A lone tryptophan stood among the aliphatic and charged side chains of a helical binding site on the target, a DUF1367 family protein from Serratia ficaria. The binder was a 74-residue minibinder with four helices. All structures and effects described here were computed from predicted interfaces rather than measured.

Target sequence: MRPIGDRRNLKHHRKFWKLLELGFSYWEPNWTFVSDPEKWIAHEVAKTLAAQAGDPLLYDSITKLIADSVLQRVAAQRQRRFDAEAVKTTEAYLNHVMVKAGFYDLAANPDGGTLKQRWSIAFVNMSQEKFDKVYNGVAGVIWNETLQQHFTDEYDMKQMVNQLMNF

Starting binder: NDDYDEYDDEADYLFQLFDDYFETADGRELLRAFAAVFAENPDLIRFLERLARRARPARRRFLRRLLYLARRIA

Here is the predicted structure of the unmutated complex.
């Protein structure tokens, strides 16, 4: 049932999840779960791996991205061990950014008032055109709320998501 | 690379210092996080294989541990 267009959709959905994971990794991280020596070790290891980028002008930014991504993964895992009720999830972050971007339907509560129900992004439930709108709107929200202080501009953030597709 | 031997010696010394850390529970968690980054792409695993064959002993030990974990995740 899945023609060539479906293969393209799958790549775009994978890219969306990479964007979401990037934003999630900076969504209120608790750095007290990672020591200063560990930050230094991660940075030195990331330098070794960044040589793979093939572009010397990007070595420092790729090194920082790899190290920060690894350290935030570790911090989140350690936090989950000590505070399971405070654990944030990528699903919770998805709900948050989708609602903030305006991609939800309103439903009436039986008790009076409204409920915001985010759109499903399941591959079979959304056209490519609608998904493109969702991607761009969510990228804007993630930039404005989570990532803008960590990247020079939104274009650089989008280029980093493209590079993450190689990992 | 013209700086290969000098940079490799300094890098290898740093990885000797890291050996004890990566044997701790915390260090293995950091190593597994690195492995997860690479597990999604066989070309990156192949690159690490080439790097490990040419690395000095301490970096090679680290890269082999990284490869072992990445392959198990993949």
């Amino acid at each position: 049932m899945r023609p060539i267009g479906d293969r393209r959709n799958l790549k775009h959905h994978r890219k969306f999840w990479k964007l979401l994971e990037l934003g999630f990794s900076y969504w209120e991280p608790n750095w007290t779960f990672v020591s200063d020596p560990e930050k230094w070790i991660a940075h030195e290891v990331a330098k070794t791996l960044a040589a793979q980028a093939g572009d010397p002008l990007l070595y420092d930014s790729i090194t920082k991205l790899i190290a920060d991504s690894v350290l935030q993964r570790v911090a989140a895992q350690r936090q989950r061990r000590f505070d399971a009720e405070a654990v944030k999830t990528t699903e919770a972050y998805l709900n948050h950014v989708m609602v903030k971007a305006g991609f939800y339907d309103l439903a009436a509560n039986p008790d009076g008032g409204t409920l915001k129900q985010r759109w499903s992004i399941a591959f079979v439930n959304m056209s490519q055109e609608k998904f493109d709108k969702v991607y761009n709107g969510v990228a804007g929200v993630i930039w404005n709320e989570t990532l803008q202080q960590h990247f020079t501009d939104e274009y650089d953030m989008k280029q980093m998501v493209n590079q993450l597709m190689n990992f | 690379n013209d700086d290969y031997d000098e940079y490799d010696d300094e890098a290898d010394y740093l990885f000797q210092l890291f050996d004890d850390y990566f044997e701790t529970a915390d260090g293995r968690e950091l190593l597994r996080a690195f492995a997860a980054v690479f597990a999604e792409n066989p070309d990156l695993i192949r690159f690490l294989e080439r790097l490990a064959r040419r690395a000095r002993p301490a970096r090679r030990r680290f890269l082999r541990r990284l490869l072992y974990l990445a392959r198990r995740i993949a």

Each variant was made from the template, the best design up to that point.

## Variant 1: F22P

F22P replaced a helix 1 phenylalanine that rested on target I41. The substitution left the binder's predicted hold looser than the template's. Proline made no lasting contact, and binder F18 slipped off target W40 and E44. Besides removing a ring, it probably disturbed the helix. The template was kept.

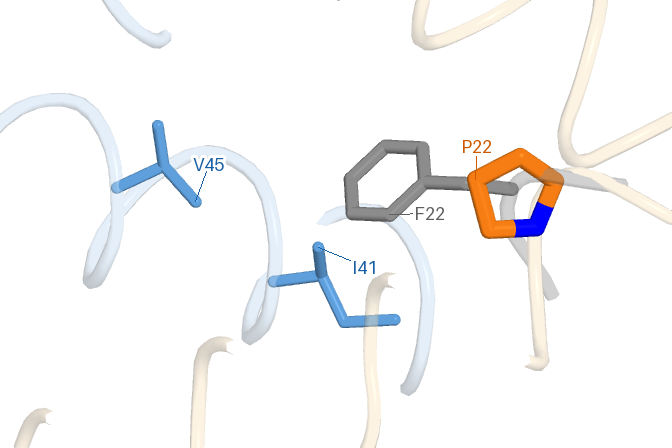
F22P near target I41 and V45, with the old side chain gray, the new one orange and target residues blue. Here and below, any dashes link polar atoms that lie close in one sampled model; the text follows the consensus of the predictions, so the two can differ.

## Variant 2: D26S, F34T, A36G, F47W

Binder D26 had paired with target R78, F34 lay against target A42, V45, L49 and V70, A36 grazed target R73, and F47 met target Q52. With all four substituted, the binder was expected to bind far less tightly. S26 lost the salt bridge, T34 kept only target V70, G36 still grazed its neighbor, and W47 shifted to target L49 and A53. Lost packing and charge pairing were plausible causes, though neither was isolated. All four were dropped.

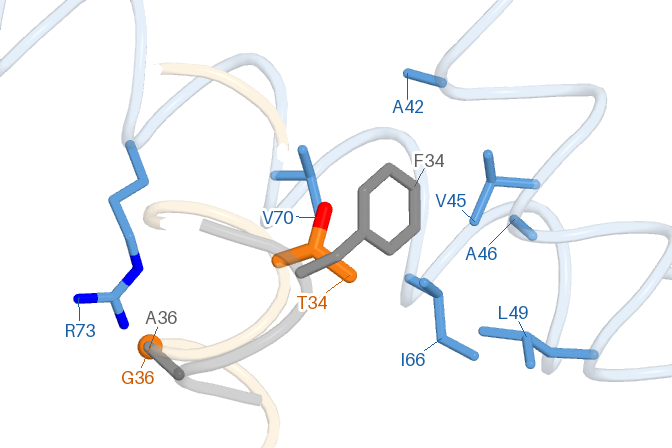
F34T and A36G with target A42, V45, A46, L49, I66, V70 and R73.

## Variant 3: Y21H

Y21H changed a helix 1 tyrosine that touched target E38 and I41 and hydrogen-bonded to the glutamate. Adding it was predicted to weaken binding, so tyrosine stayed. Histidine retained only target I41, probably because the shorter side chain could not reach where the hydroxyl had.

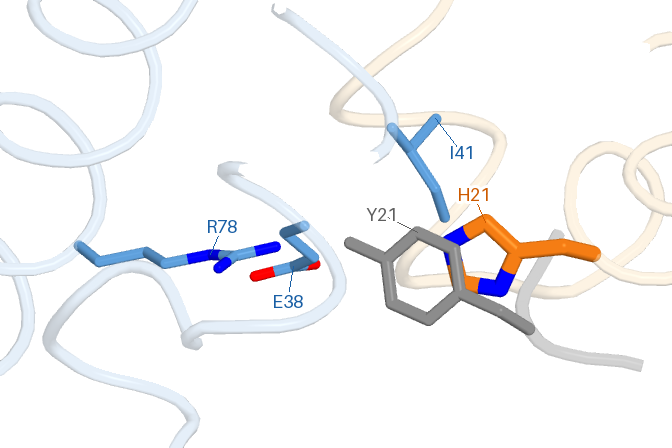
Y21H beside target E38, I41 and R78.

## Variant 4: L44R

L44R put a charge on helix 3, where leucine had touched target F167. In the model, it appeared favorable to binding. Arginine kept that contact and formed a salt bridge with target E21, despite the like charge of target K18 nearby. Its long stem and charged tip may have suited this mixed surface, although contacts also shifted elsewhere, with binder Y21 losing target E38. This variant became the template.

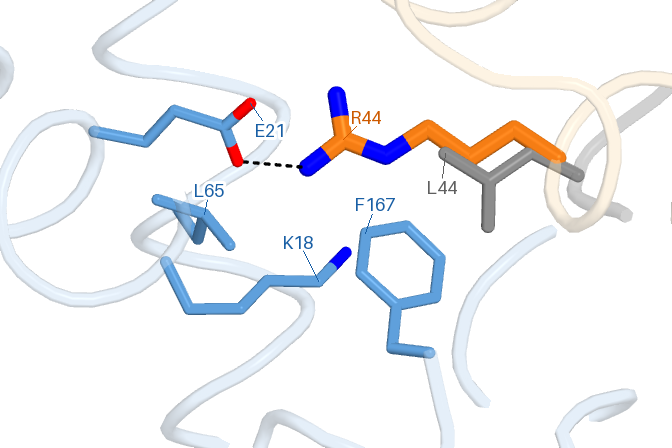
L44R with target K18, E21, L65 and F167, the old binder laid onto the new pose.

## Variant 5: E29F, F38W, R59L, L63A

On helix 2, E29 had touched target V74 and paired with R78, while F38 met target L49, I66 and F167. On helix 4, R59 and L63 skimmed target T48 and L49, respectively. The substitutions together loosened the computed hold and were discarded. F29 traded the salt bridge for packing, W38 lost target F167, L59 settled on target T48, and A63 had no stable partner. Binder L30 and A33 also left target V70, suggesting that helix 2 sat less well.

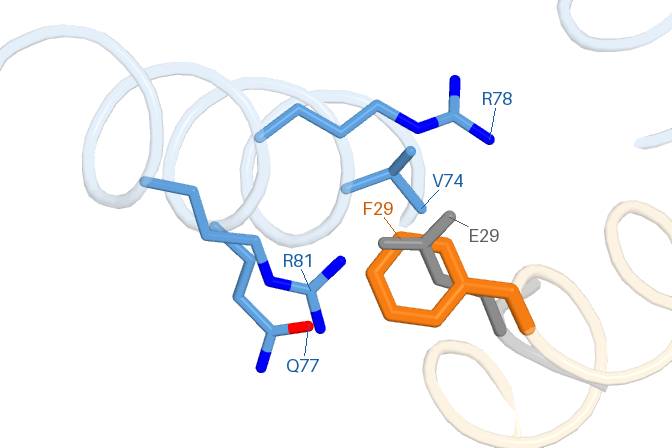
E29F among target V74, Q77, R78 and R81.

## Variant 6: L51H

L51H replaced a helix 3 leucine lying against target L49 and Q52. With it, the binder was expected to bind less tightly. Histidine hydrogen-bonded to target Q52 but gave up L49, and the polar bond apparently did not repay the lost nonpolar contact. The template stood.

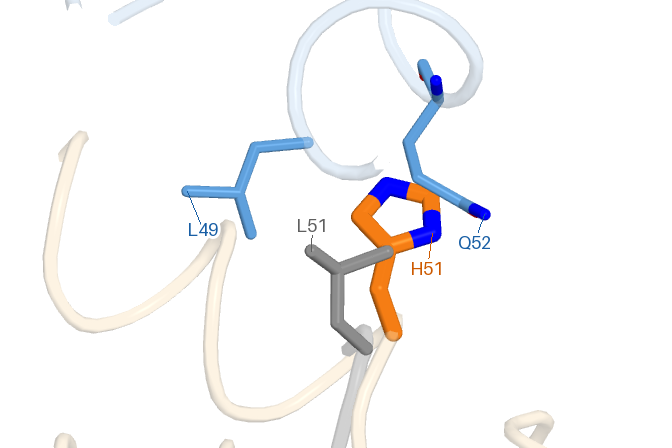
L51H next to target L49 and Q52.

## Variant 7: F15L

F15L shrank a helix 1 residue that covered target V45 and T48. Adding it was predicted to make little difference to binding. Leucine only brushed those residues, while binder L66 picked up target L49, perhaps in compensation. The ring seemed dispensable, but the substitution was not carried forward.

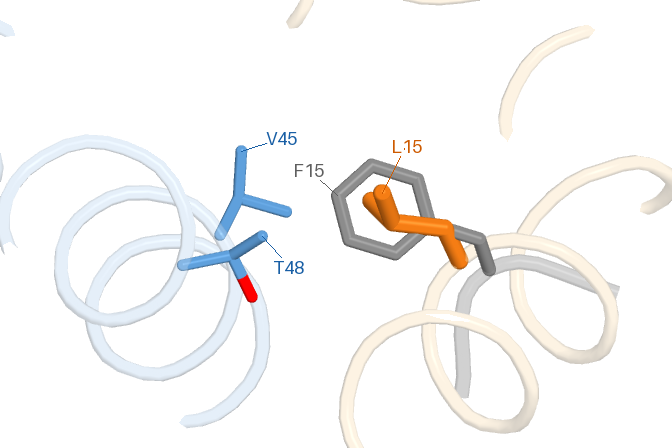
F15L facing target V45 and T48.

## Variant 8: D19Q, A25G, L30F, R44L

Binder D19 and A25 had no stable contacts, L30 sat on target I41 and V70, and R44 engaged target E21 and F167. In the model, the set appeared strongly unfavorable to binding and was dropped. Q19 and G25 stayed off the target, F30 met target E38, V70, L71 and V74, and L44 lost its partners. Undoing L44R probably contributed, but a helix-loosening glycine or the bulkier ring could also have mattered.

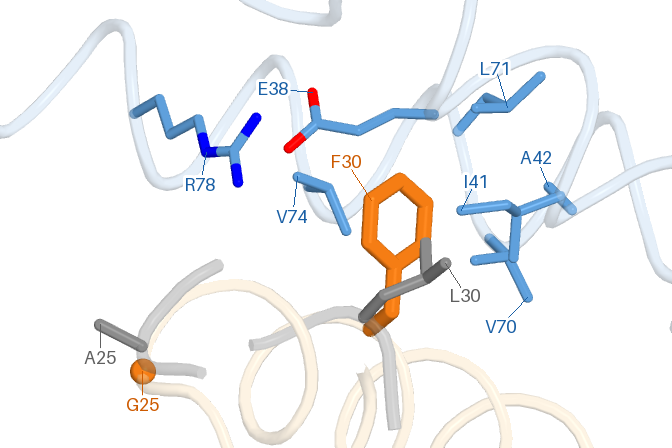
L30F and A25G with target E38, I41, A42, V70, L71, V74 and R78.

## Variant 9: F47Y

F47Y added a hydroxyl to a helix 3 ring that touched target Q52 and A53. It left the predicted hold about as it was and was not kept. Tyrosine hydrogen-bonded to the target backbone at L49 and Q52, but binder R44 lost its bridge to target E21. Gains and losses may have canceled.

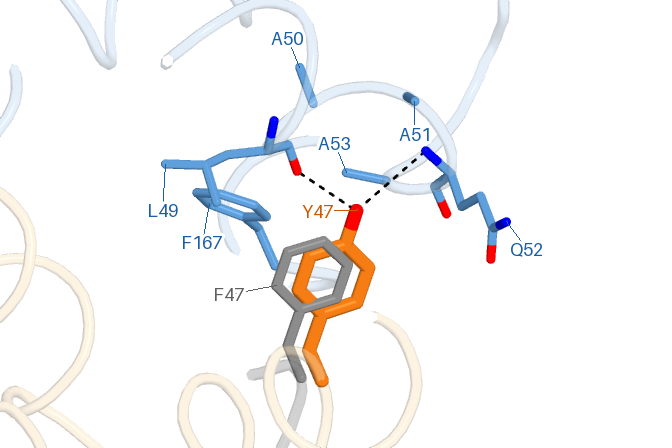
F47Y near target L49, A50, A51, Q52, A53 and F167.

## Variant 10: F18Y

F18Y made the same change on helix 1, where the ring spanned target W40, I41, E44 and V45. With it, weaker binding was expected. Tyrosine held only target W40 and I41, suggesting that making room for the hydroxyl displaced the ring. Phenylalanine was retained.

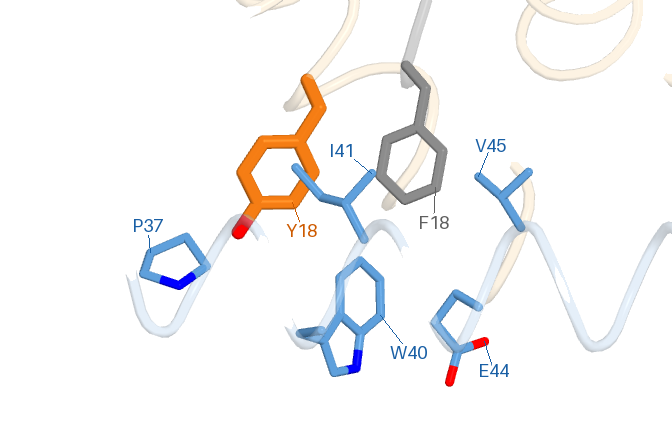
F18Y against target P37, W40, I41, E44 and V45.

## Variant 11: F15T

F15T again replaced the binder ring over target V45 and T48. Adding it was predicted to make binding weaker, and the template was unchanged. Threonine merely grazed target T48. Since leucine had been tolerated, the position probably needed some nonpolar bulk, or a better helix former than this β-branched residue.

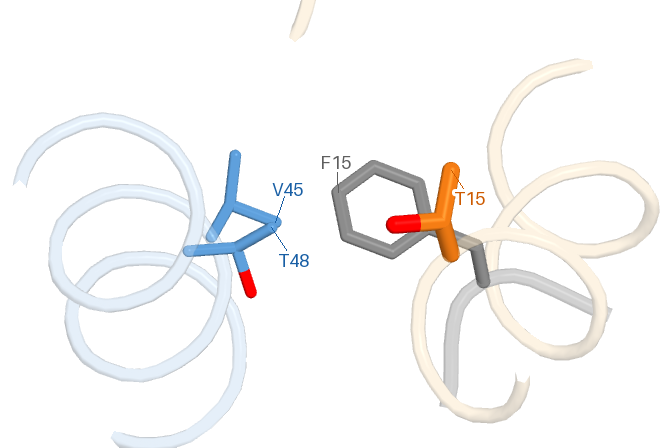
F15T beside target V45 and T48.

## Variant 12: L30M

L30M exchanged a helix 2 leucine that contacted target I41 and V70. In the model, the substitution seemed to favor binding. Methionine lay against target E38 and A42 instead. Binder Y21 regained its hydrogen bond to target E38, and binder Y7 bonded to the target backbone at K47 and T48. A flexible, unbranched chain may have let the helices seat better. M30 joined R44 in the template.

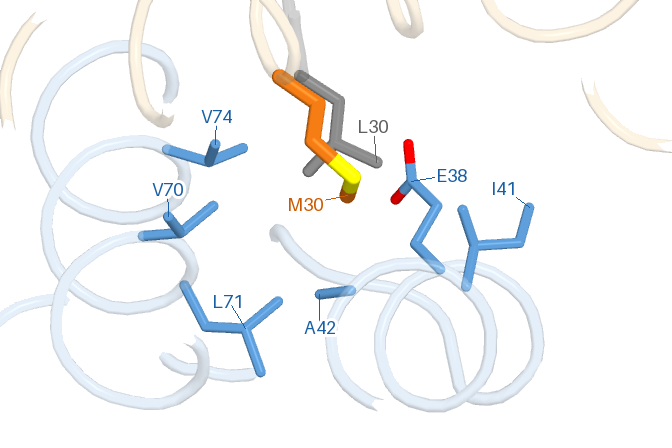
L30M among target E38, I41, A42, V70, L71 and V74.

## Variant 13: M30R, F34E, V37F, F62K

Binder M30 had touched target E38 and A42, and F34 covered target A42, V45, L49, I66 and V70. Binder V37 met target S69 and V70, and F62 on helix 4 rested on target V45. These substitutions left the predicted hold far looser and were rejected. The binder could not be placed reliably, so its new contacts were unknown. Three charges facing largely nonpolar surface offered a likely explanation.

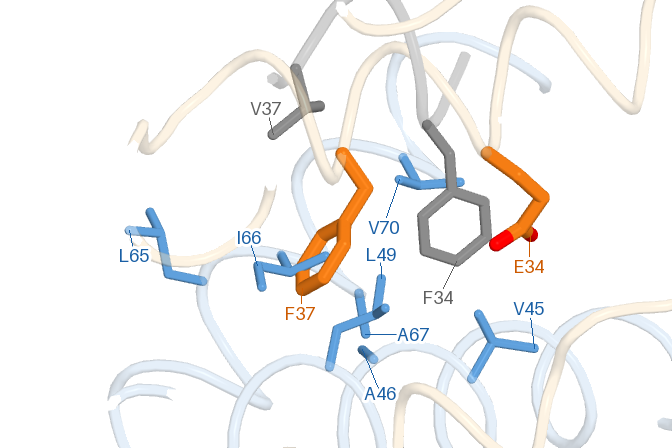
F34E and V37F with target V45, A46, L49, L65, I66, A67 and V70, the variant laid onto the earlier design's pose.

## Variant 14: D26Y, E29D, F34Y, F62L

Binder D26 and E29 had both paired with target R78, the latter also with R81. Binder F34 filled the nonpolar patch, and F62 touched target V45. With these substitutions, the binder was expected to bind less tightly, so none was kept. D29 and L62 preserved their partners, while Y26 swapped its salt bridge for a backbone hydrogen bond. Y34 bonded to the target backbone at A42 and A46. The lost charge pair or the cost of burying a hydroxyl may have outweighed the new bonds.

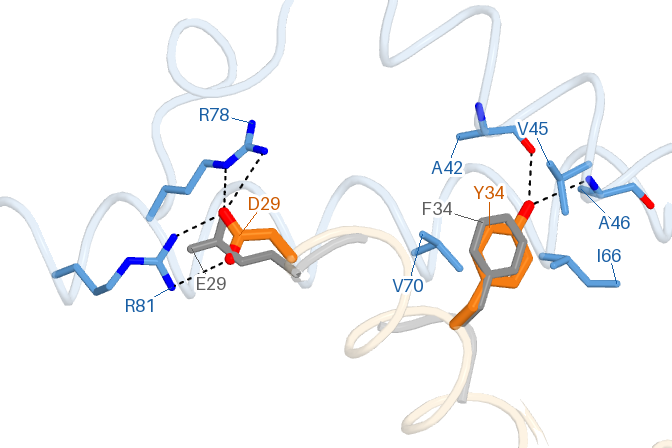
F34Y and E29D with target A42, V45, A46, I66, V70, R78 and R81.

## Variant 15: A36W

A36W enlarged a helix 2 alanine that touched target R73. Adding it was predicted to leave binding much the same. Tryptophan met only that same arginine, suggesting an edge position with room for bulk but little use for it. Alanine stayed.

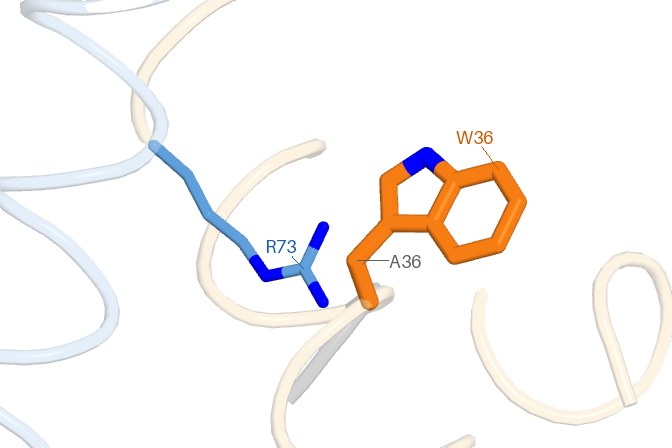
A36W alongside target R73.

## Variant 16: Y21E, E29D, E40V, F47L

Binder Y21 had engaged target E38 and I41, E29 paired with target R78 and R81, E40 paired with target R73, and F47 lay on target Q52 and A53. In the model, the combination seemed highly unfavorable to binding and was discarded. D29 kept both bridges, but the new glutamate lost contact, possibly repelled by target E38. V40 and L47 only skimmed the target. Several losses probably added up.

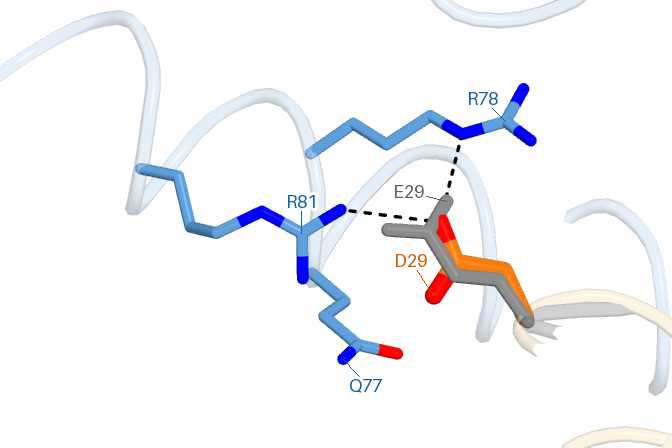
E29D near target Q77, R78 and R81.

## Variant 17: F34L

F34L changed only the helix 2 ring spanning target A42, V45, L49, I66 and V70. It loosened the computed hold and was not adopted. Leucine reached just target L49 and V70. Nonpolar character alone was apparently insufficient, and the patch seemed to need the breadth of phenylalanine.

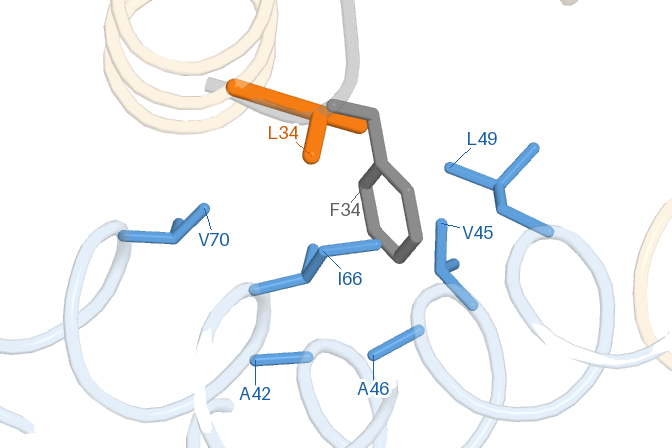
F34L amid target A42, V45, A46, L49, I66 and V70.

## Variant 18: A11V, V37E, L51I, R56P

Binder A11 had touched target T48, V37 met target S69 and V70, and L51 lay on target L49 and Q52. R56, in a binder loop, had no stable contact. With all four substituted, the binder was expected to bind more tightly. E37 lay along target I66, S69 and V70 and formed a salt bridge with R73. I51 met target Q52 and A53, while V11 and P56 made only glancing contacts. The new charge pair was a plausible contributor, but no substitution was tested alone. All four were carried forward.

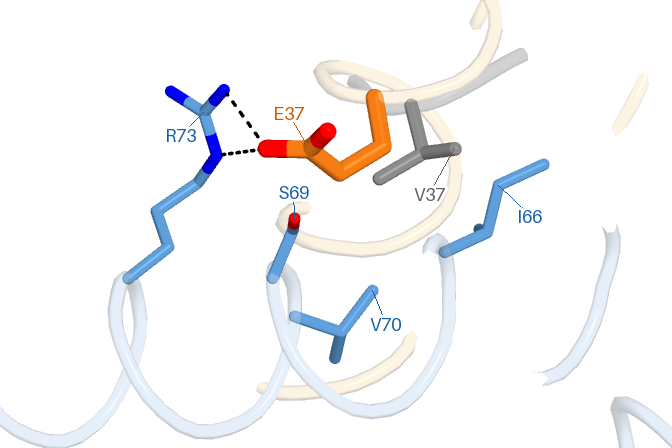
V37E with target I66, S69, V70 and R73.

## The final design and what the target favored

Variant 18 was the best design overall. It carried A11V, L30M, V37E, L44R, L51I and R56P, had a confidently modelled interface, and was predicted to bind far better than the starting binder.

Final binder: NDDYDEYDDEVDYLFQLFDDYFETADGREMLRAFAAEFAENPDRIRFLERIARRAPPARRRFLRRLLYLARRIA

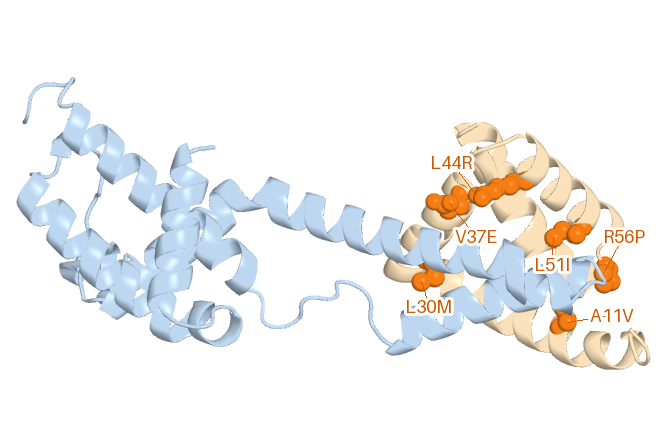
The final complex, with the target pale blue, the binder pale orange and side chains that differ from the start as orange spheres.

The predictions favored a nonpolar center over target I41, A42, V45, L49, I66 and V70. On the binder, that meant phenylalanine at 18, 22 and 34, tyrosine at 21 and flexible methionine at 30, supported by rings at 38, 47 and 62. Binder positions 15 and 51 did best with sizable nonpolar side chains, while 36 tolerated bulk and 47 accepted tyrosine.

Around that center, they favored acidic binder residues at 29, 37 and 40 facing target R73, R78 and R81, though these were only changed in combinations. Arginine was preferred to leucine at binder position 44, but in the final model it lay on target I66 without its earlier salt bridge, so the reason remained uncertain.

The predictions argued against proline within helix 1, smaller side chains in place of the central rings, charges on the nonpolar patch, and hydrogen bonds gained at the expense of packing.